# A minibinder against a bacterial response regulatory domain

An aspartate at the end of a strand, set among other acidic side chains, is the most distinctive residue of this site. The target is a bacterial response regulatory domain-containing protein, and the binder is an 89-residue miniprotein. All structures and binding outcomes here are predicted by computer, and none is measured in a laboratory.

Target sequence: MNTILILDDEYVVRQSFADYFEDSLWRVVQAETAEQALDLLETEQPEVAIVDIRLPGIDGDEFIREAISRKKQLAFVICSGSPSYGVPSDLQQQMKVSEHFFRKPVTNFQELEQDALRIMKKSA

Starting binder: MEKVRYEFTAPLNGREAAWSVDIYEKDALHILAIVQRGVENPVDAAVFITEEGEIWVEYRGRALRVDELPPDIRAVVEKALAIDRAAQQ

Computed backbone of the complex, before any changes:
């Protein structure tokens, strides 16, 4: 069973993602802050995270950087509602960060799932 | 924009249900976060209004147009949208 972390500060968005992935037979771990997500990495060991960039406290970019710095076996797919967001060049260079970026609102959850499956199986 | 909460009633499965909607902006999106109140397993939906004025609804792991929603959920969303319009006047 694959484990996915959903990092998004909006309850209804997290629940929509959770509903999709649970129906697709994933184990879903939810976090509403990057700090909470980092703690959950230690206990839940997700294989992939869907990361919202704009978060209270530290943002999703910094969550990804910190997880990589900690050598976590975790892949990342970025999801953002910001029209001006571009994936930073240091993250674009990371093998575990998907080169496909999803704008909110996500209109195709199957495409998101396919990308998550692809990136989590990419060798580190 | 600060998050503002409104409460309303609308039927779900033939029975009146209580709902809240939080209305706010994040990034360039205007958001209506709708949650059923007073139940163990609340129904929820997220309404996104883009800068272009497109309305998308995330409901039960699907992204739908308003006219694609189940009838009770469509009515809930339409009532929340009416509240949003009234709040902007």
């Amino acid at each position: 069973m694959n484990t996915i972390l959903i990092l998004d500060d909006e309850y209804v968005v997290r629940q929509s993602f959770a509903d999709y992935f649970e129906d697709s037979l994933w184990r879903v771990v939810q976090a509403e802050t990057a700090e909470q997500a980092l703690d959950l990495l230690e206990t839940e060991q997700p294989e992939v995270a869907i990361v919202d960039i704009r978060l209270p406290g530290i943002d999703g970019d910094e969550f990804i950087r910190e997880a990589i710095s900690r050598k976590k076996q975790l892949a990342f797919v970025i999801c953002s509602g910001s029209p001006s967001y571009g994936v930073p060049s240091d993250l674009q260079q990371q093998m575990k960060v998907s080169e496909h970026f999803f704008r909110k609102p996500v209109t195709n959850f199957q495409e998101l799932e396919q990308d998550a499956l692809r990136i989590m199986k990419k060798s580190a | 924009m600060e998050k503002v909460r409104y409460e309303f009633t609308a039927p779900l499965n033939g029975r009146e249900a209580a709902w809240s909607v939080d209305i706010y902006e994040k990034d360039a999106l205007h958001i209506l976060a709708i949650v059923q109140r007073g139940v163990e397993n609340p129904v929820d939906a997220a309404v996104f209004i883009t800068e272009e004025g497109e309305i998308w609804v995330e409901y039960r792991g699907r992204a739908l147009r308003v006219d694609e929603l189940p009838p009770d959920i469509r009515a809930v969303v339409e009532k929340a949208l009416a509240i949003d319009r009234a709040a902007q006047q």

That aspartate is target D52, which forms an acidic pocket with D9 and E10. Binder K26 reaches into this pocket, while the binder's sheet lies across the target helix running from Y11 to Y20 and the target loop from K104 to T107. Each mutant is made from the best design so far, called the parent, and is compared with it.

## The sheet against the target's loop and helix

L29->Y makes the binder far less likely to bind, by the model. On binder strand 3, leucine rests against target K104 and P105. Tyrosine keeps those contacts, reaches target G81 and hydrogen-bonds to the K104 backbone. The added contacts do not explain the loss, though the ring may be too bulky for the space between these loops.

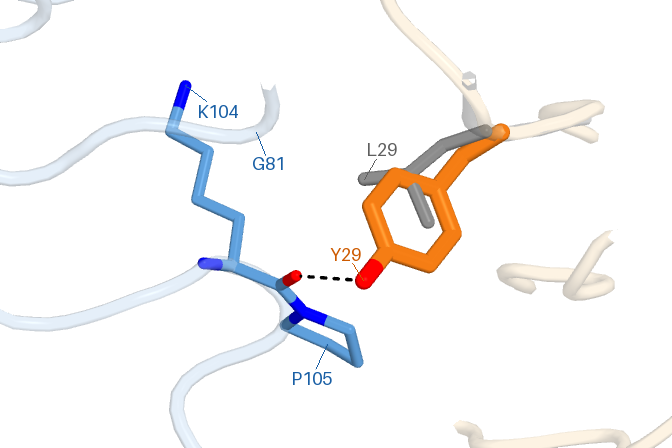
Binder change L29->Y, with the old side chain in gray, the new one in orange, and target G81, K104 and P105 in blue. The close-ups each come from a single predicted structure, whose polar contacts are dashed; the text goes by what most predictions agree on, which may be fewer bonds.

With D44->M, the model finds binding more likely. The aspartate on binder strand 4 touches target Q15 and lies near the like charge of target D19. Methionine spreads over target Y11, V12 and Q15, although binder A46 loses its contact with V12. The gain plausibly comes from removing a repulsion and covering a nonpolar patch of the helix. This mutant becomes the parent.

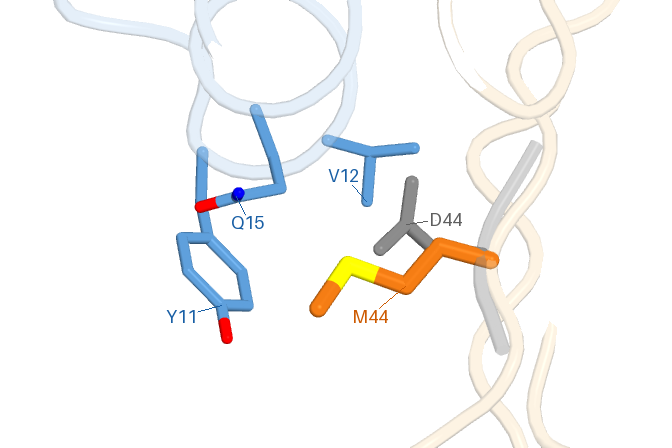
Binder change D44->M beside target Y11, V12 and Q15.

## The binder loop beside target D19

The R60->Y mutant is predicted to be less likely to bind. Arginine in this binder loop only grazes target D19 and D23, and tyrosine grazes D19 alone. A positive charge may help near these acids even without close contact.

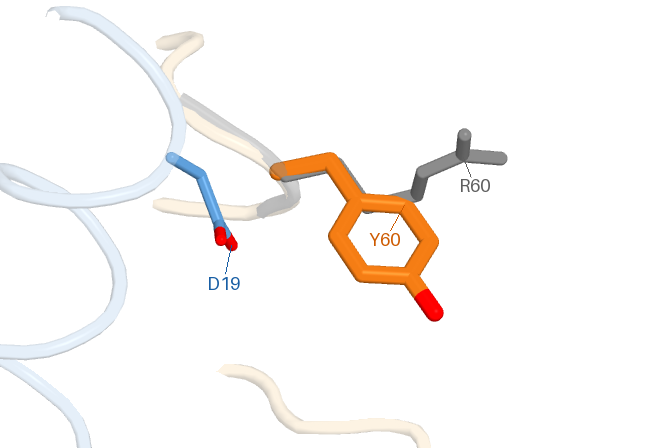
Binder change R60->Y near target D19.

R60->K leaves the modelled likelihood of binding about the same. Lysine brushes target D19 and D23 as arginine does, which fits the idea that charge matters more here than exact shape. The parent keeps R60.

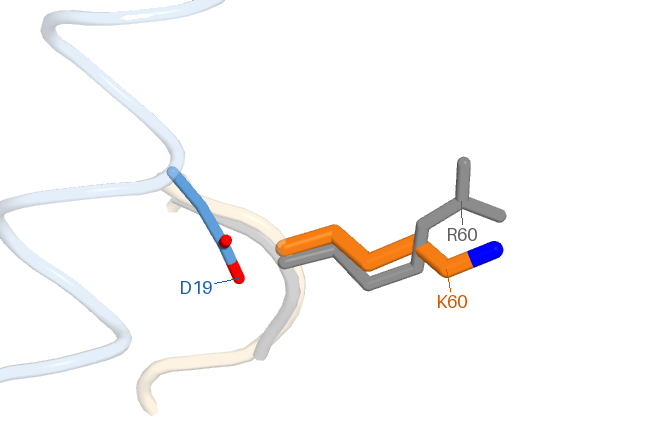
Binder change R60->K, shown with target D19.

Next door, G61->I gives a mutant that the model rates far less likely to bind. Glycine lies at the edge of contact with target S16, D19, Y20 and F109. Isoleucine presses against target D19, Y20 and D23, and binder E58 loses its hydrogen bond to the target V106 backbone. A side chain here may crowd the helix, or the loop may need a backbone shape that glycine adopts most easily.

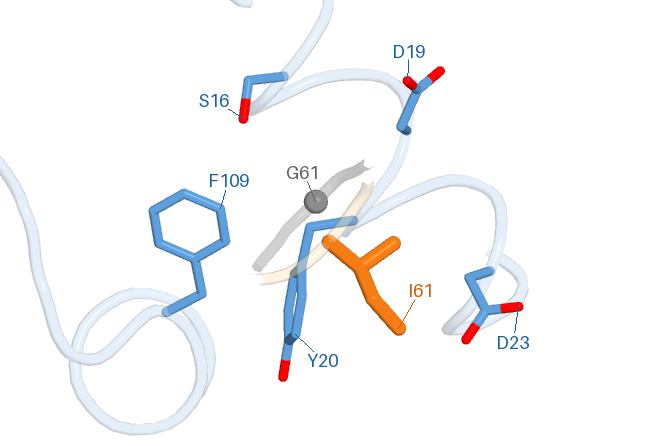
Binder change G61->I among target S16, D19, Y20, D23 and F109.

## The central strands

Together, A45->H/E58->R make binding far less likely in the prediction. In the parent, A45 on strand 4 only skims target V12, while E58 on strand 5 hydrogen-bonds to the target V106 backbone and lies against target F109. The model cannot place the mutant on the target with confidence, so there are no new contacts to interpret, and neither change can be blamed alone.

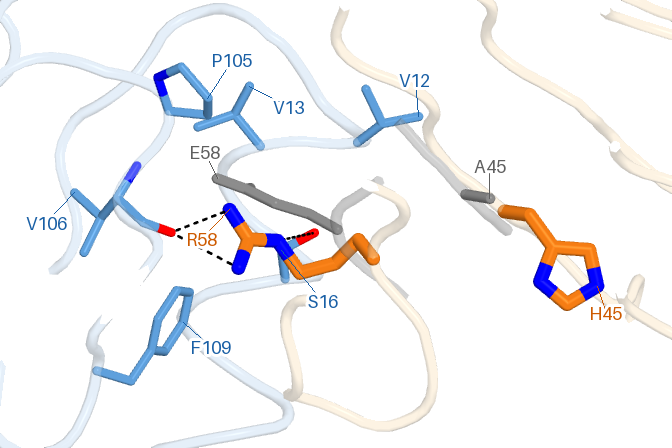
Binder changes A45->H/E58->R with target V12, V13, S16, P105, V106 and F109.

After M44->Q, the binder is less likely to bind, by the model. Glutamine still touches target Y11 and Q15 and adds a hydrogen bond to Y11, but it gives up target V12. Binder A46 regains V12, and a salt bridge between binder K3 and target E10 disappears. Since glutamine is about as long as methionine, the result suggests that this patch prefers a nonpolar side chain.

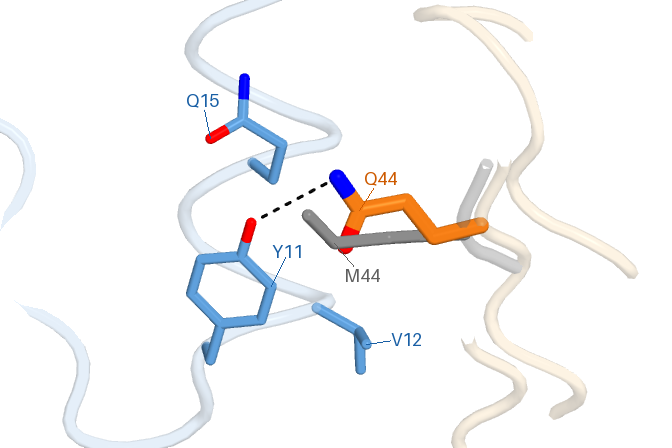
Binder change M44->Q against target Y11, V12 and Q15.

The model judges L29->W far less likely to bind. Tryptophan hydrogen-bonds to the backbones of target G81 and K104 and lies against G81 and P105, without leucine's packing against K104. As with tyrosine, new hydrogen bonds accompany a large loss, which suggests that a big ring fits poorly here.

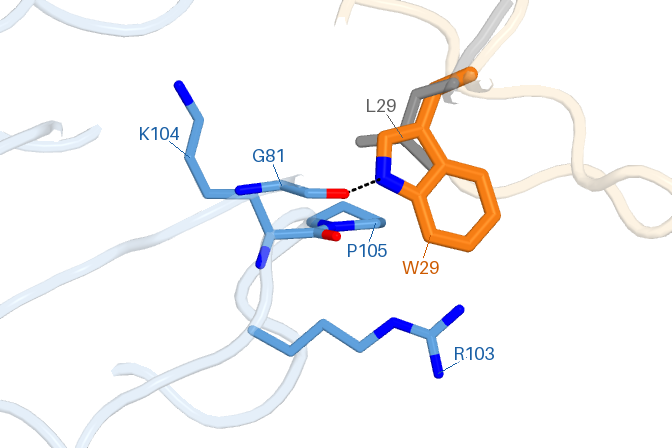
Binder change L29->W with target G81, R103, K104 and P105.

L29->K is less likely to bind than the parent, according to the model. Lysine retains the contacts with target K104 and P105 and adds a hydrogen bond to the target G81 backbone, while binder K3 loses its salt bridge to target E10. The penalty is smaller than for either ring. A flexible chain may fit more easily, yet it puts a positive charge beside the target's own lysine.

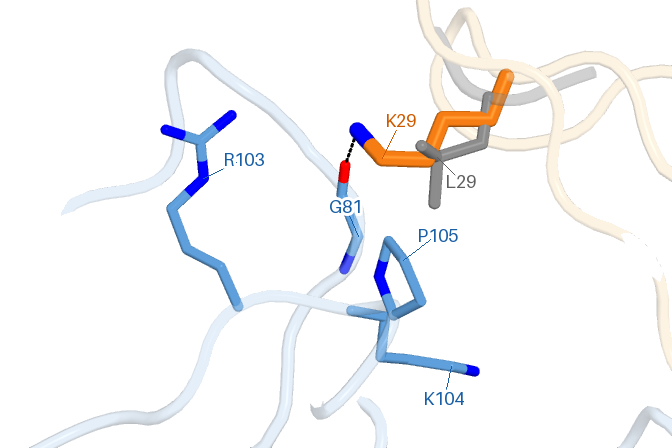
Binder change L29->K beside target G81, R103, K104 and P105.

Further along strand 3, A33->L makes predicted binding less likely. Alanine touches target V12, and leucine extends that contact to target E10. Elsewhere, the hydrogen bond from binder E58 to target V106 is lost, so the extra bulk may shift how the sheet sits on the target.

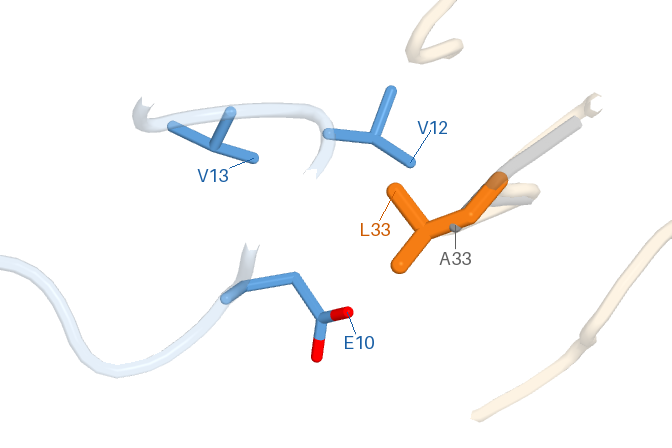
Binder change A33->L near target E10, V12 and V13.

E58->A is about as likely to bind as the parent, by the model. Alanine gives up both the hydrogen bond to the target V106 backbone and the contact with target F109, leaving only a faint touch on target S16. Glutamate apparently adds little overall, perhaps because the cost of partly burying an acid offsets its contacts. The parent is unchanged.

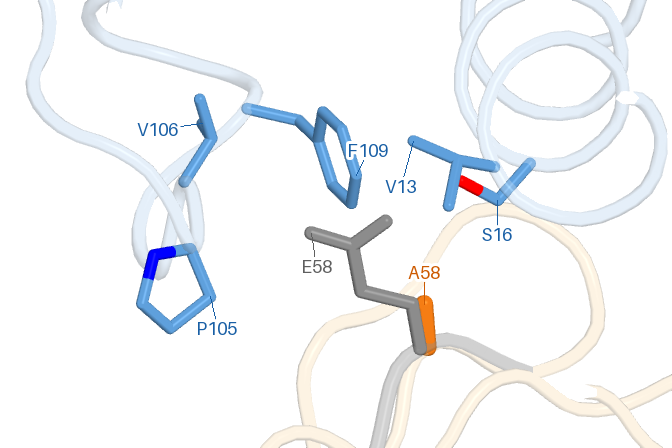
Binder change E58->A with target V13, S16, P105, V106 and F109.

## The binder loops and the acidic pocket

With G61->F, binding is far less likely in the model. Phenylalanine lies against target D19 and Y20, which glycine hardly reaches, and binder A46 gains a contact with target V12. Both a branched and an aromatic side chain fare badly here, consistent with a need for glycine's small size or backbone freedom.

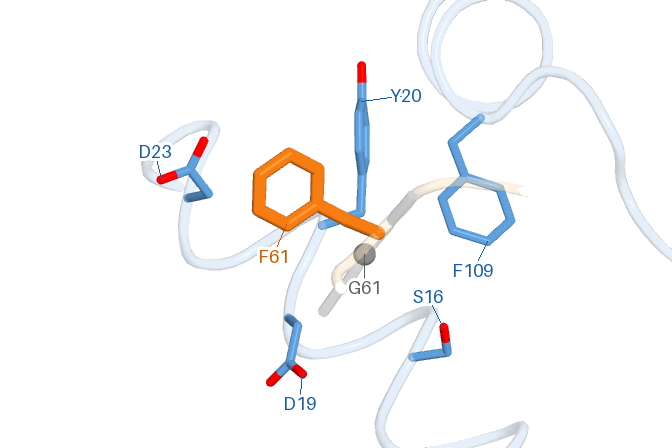
Binder change G61->F among target S16, D19, Y20, D23 and F109.

K26->L leaves the binder far less likely to bind, as computed. From strand 2, lysine forms salt bridges with target D9 and D52, lies along target E10 and R54, and hydrogen-bonds to the R54 backbone. Leucine makes no lasting contact with the target. The acidic pocket appears to need a long, positively charged side chain, even with target K104 close by.

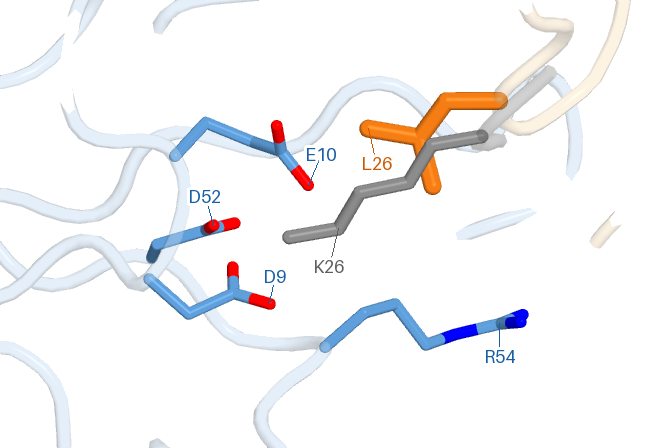
Binder change K26->L with target D9, E10, D52 and R54.

For D27->E, the predicted chance of binding is essentially unchanged. Aspartate in this binder loop forms a salt bridge with target R54 and touches target G81 and S82. Glutamate touches the same residues without the salt bridge and hydrogen-bonds to the G81 and S82 backbones, but it also approaches the like charge of target D52. These effects may cancel, and the parent keeps D27.

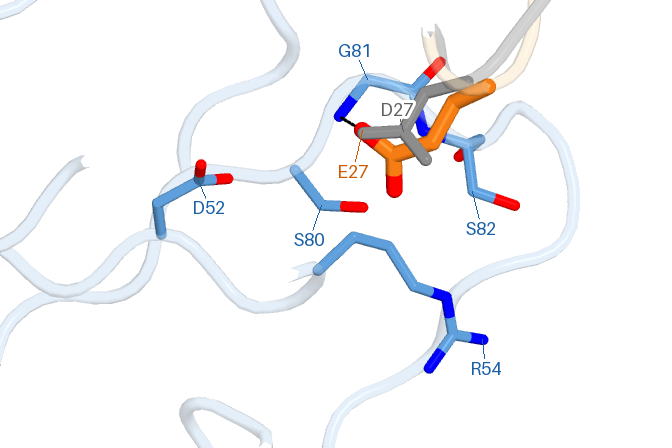
Binder change D27->E near target D52, R54, S80, G81 and S82.

The model rates D27->N less likely to bind. Asparagine stays against target R54, G81 and S82 but cannot form a salt bridge, and the bridge from binder K3 to target E10 also goes. Because glutamate is tolerated, a negative charge near R54 may matter more than a particular pairing with it.

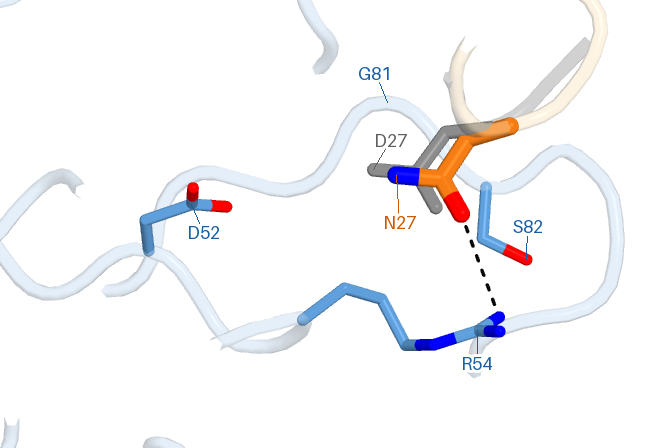
Binder change D27->N beside target D52, R54, G81 and S82.

R60->P produces a mutant far less likely to bind, by the model. Proline settles against target D19, where arginine only grazes D19 and D23, and binder K3 again loses its salt bridge to target E10. Like tyrosine, proline removes the charge. It also restricts the backbone next to binder G61, which could account for the larger loss.

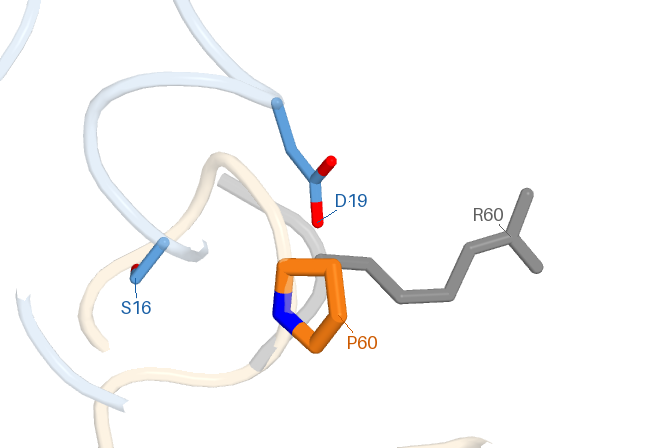
Binder change R60->P with target S16 and D19.

## The target helix and the groove beside it

E58->Y makes the binder more likely to bind, in the model's estimate. Tyrosine keeps the hydrogen bond to the target V106 backbone and the contact with F109, and it adds packing against target V13, S16, P105 and V106. Binder A46 also regains target V12. The ring seems to fill a largely nonpolar groove between helix and loop that neither glutamate nor alanine fills. This mutant, carrying M44 and Y58, becomes the parent.

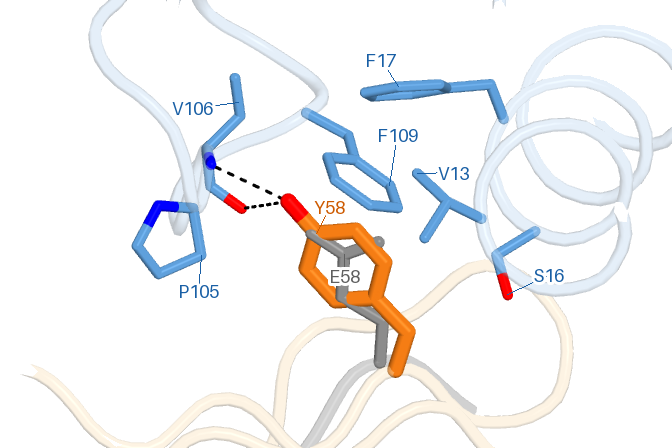
Binder change E58->Y among target V13, S16, F17, P105, V106 and F109.

The I31->T/M44->I mutant is predicted to be more likely to bind than that parent. On strand 3, I31 has no consistent contact with the target, and threonine just reaches target E10. At position 44, isoleucine covers target Y11, V12 and Q15, as methionine does. Elsewhere, binder Y58 gains target F17 and binder A63 gains target F109, which suggests slightly closer seating of the sheet. Neither change is tested alone, so the gain belongs to the pair, and both are kept.

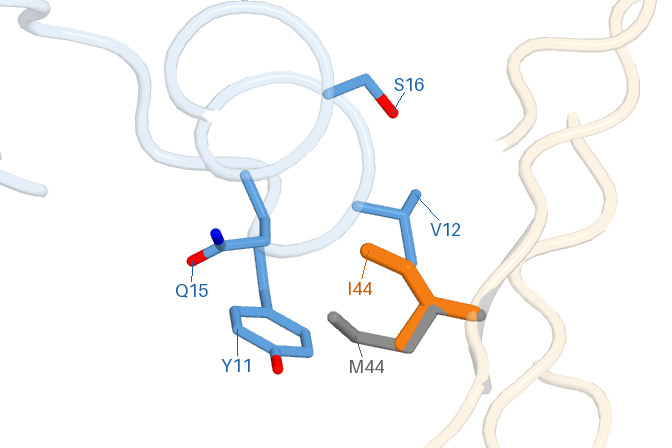
Binder change M44->I with target Y11, V12, Q15 and S16.

## The interface as a whole

The best design carries I31->T/D44->I/E58->Y relative to the start. By the model, it is far more likely to bind than the starting binder, and its interface is predicted with confidence.

Final binder: MEKVRYEFTAPLNGREAAWSVDIYEKDALHTLAIVQRGVENPVIAAVFITEEGEIWVYYRGRALRVDELPPDIRAVVEKALAIDRAAQQ

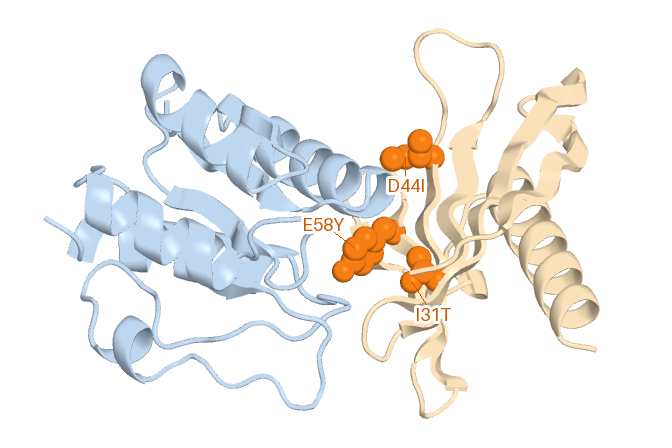
The whole final complex, with the target in pale blue, the binder in pale orange, and side chains that differ from the start as orange spheres.

At the acidic pocket, the predictions favor lysine at binder position 26, which in the final design forms salt bridges with target D9, E10 and D52. They also favor an acid at binder position 27, where aspartate and glutamate do about equally well.

Across the sheet, they favor tyrosine at binder position 58, filling the groove around target V13, F17, P105 and F109 while bonding to the V106 backbone. Position 44 suits a nonpolar side chain over target Y11 and V12, either methionine or, together with binder T31, isoleucine. Binder Y24, F48 and W56 contact the target in both the starting and final designs, but their importance is untested.

Elsewhere on the binder, the predictions favor leucine at 29, alanine at 33, a positive charge at 60 and glycine at 61. They disfavor large rings or lysine at 29, added bulk at 33 or 61, tyrosine or proline at 60, aspartate or glutamine at 44, and loss of the charge at 26 or 27. Extra contacts alone are a poor guide on this target, since several mutants gain them and are still predicted to be less likely to bind.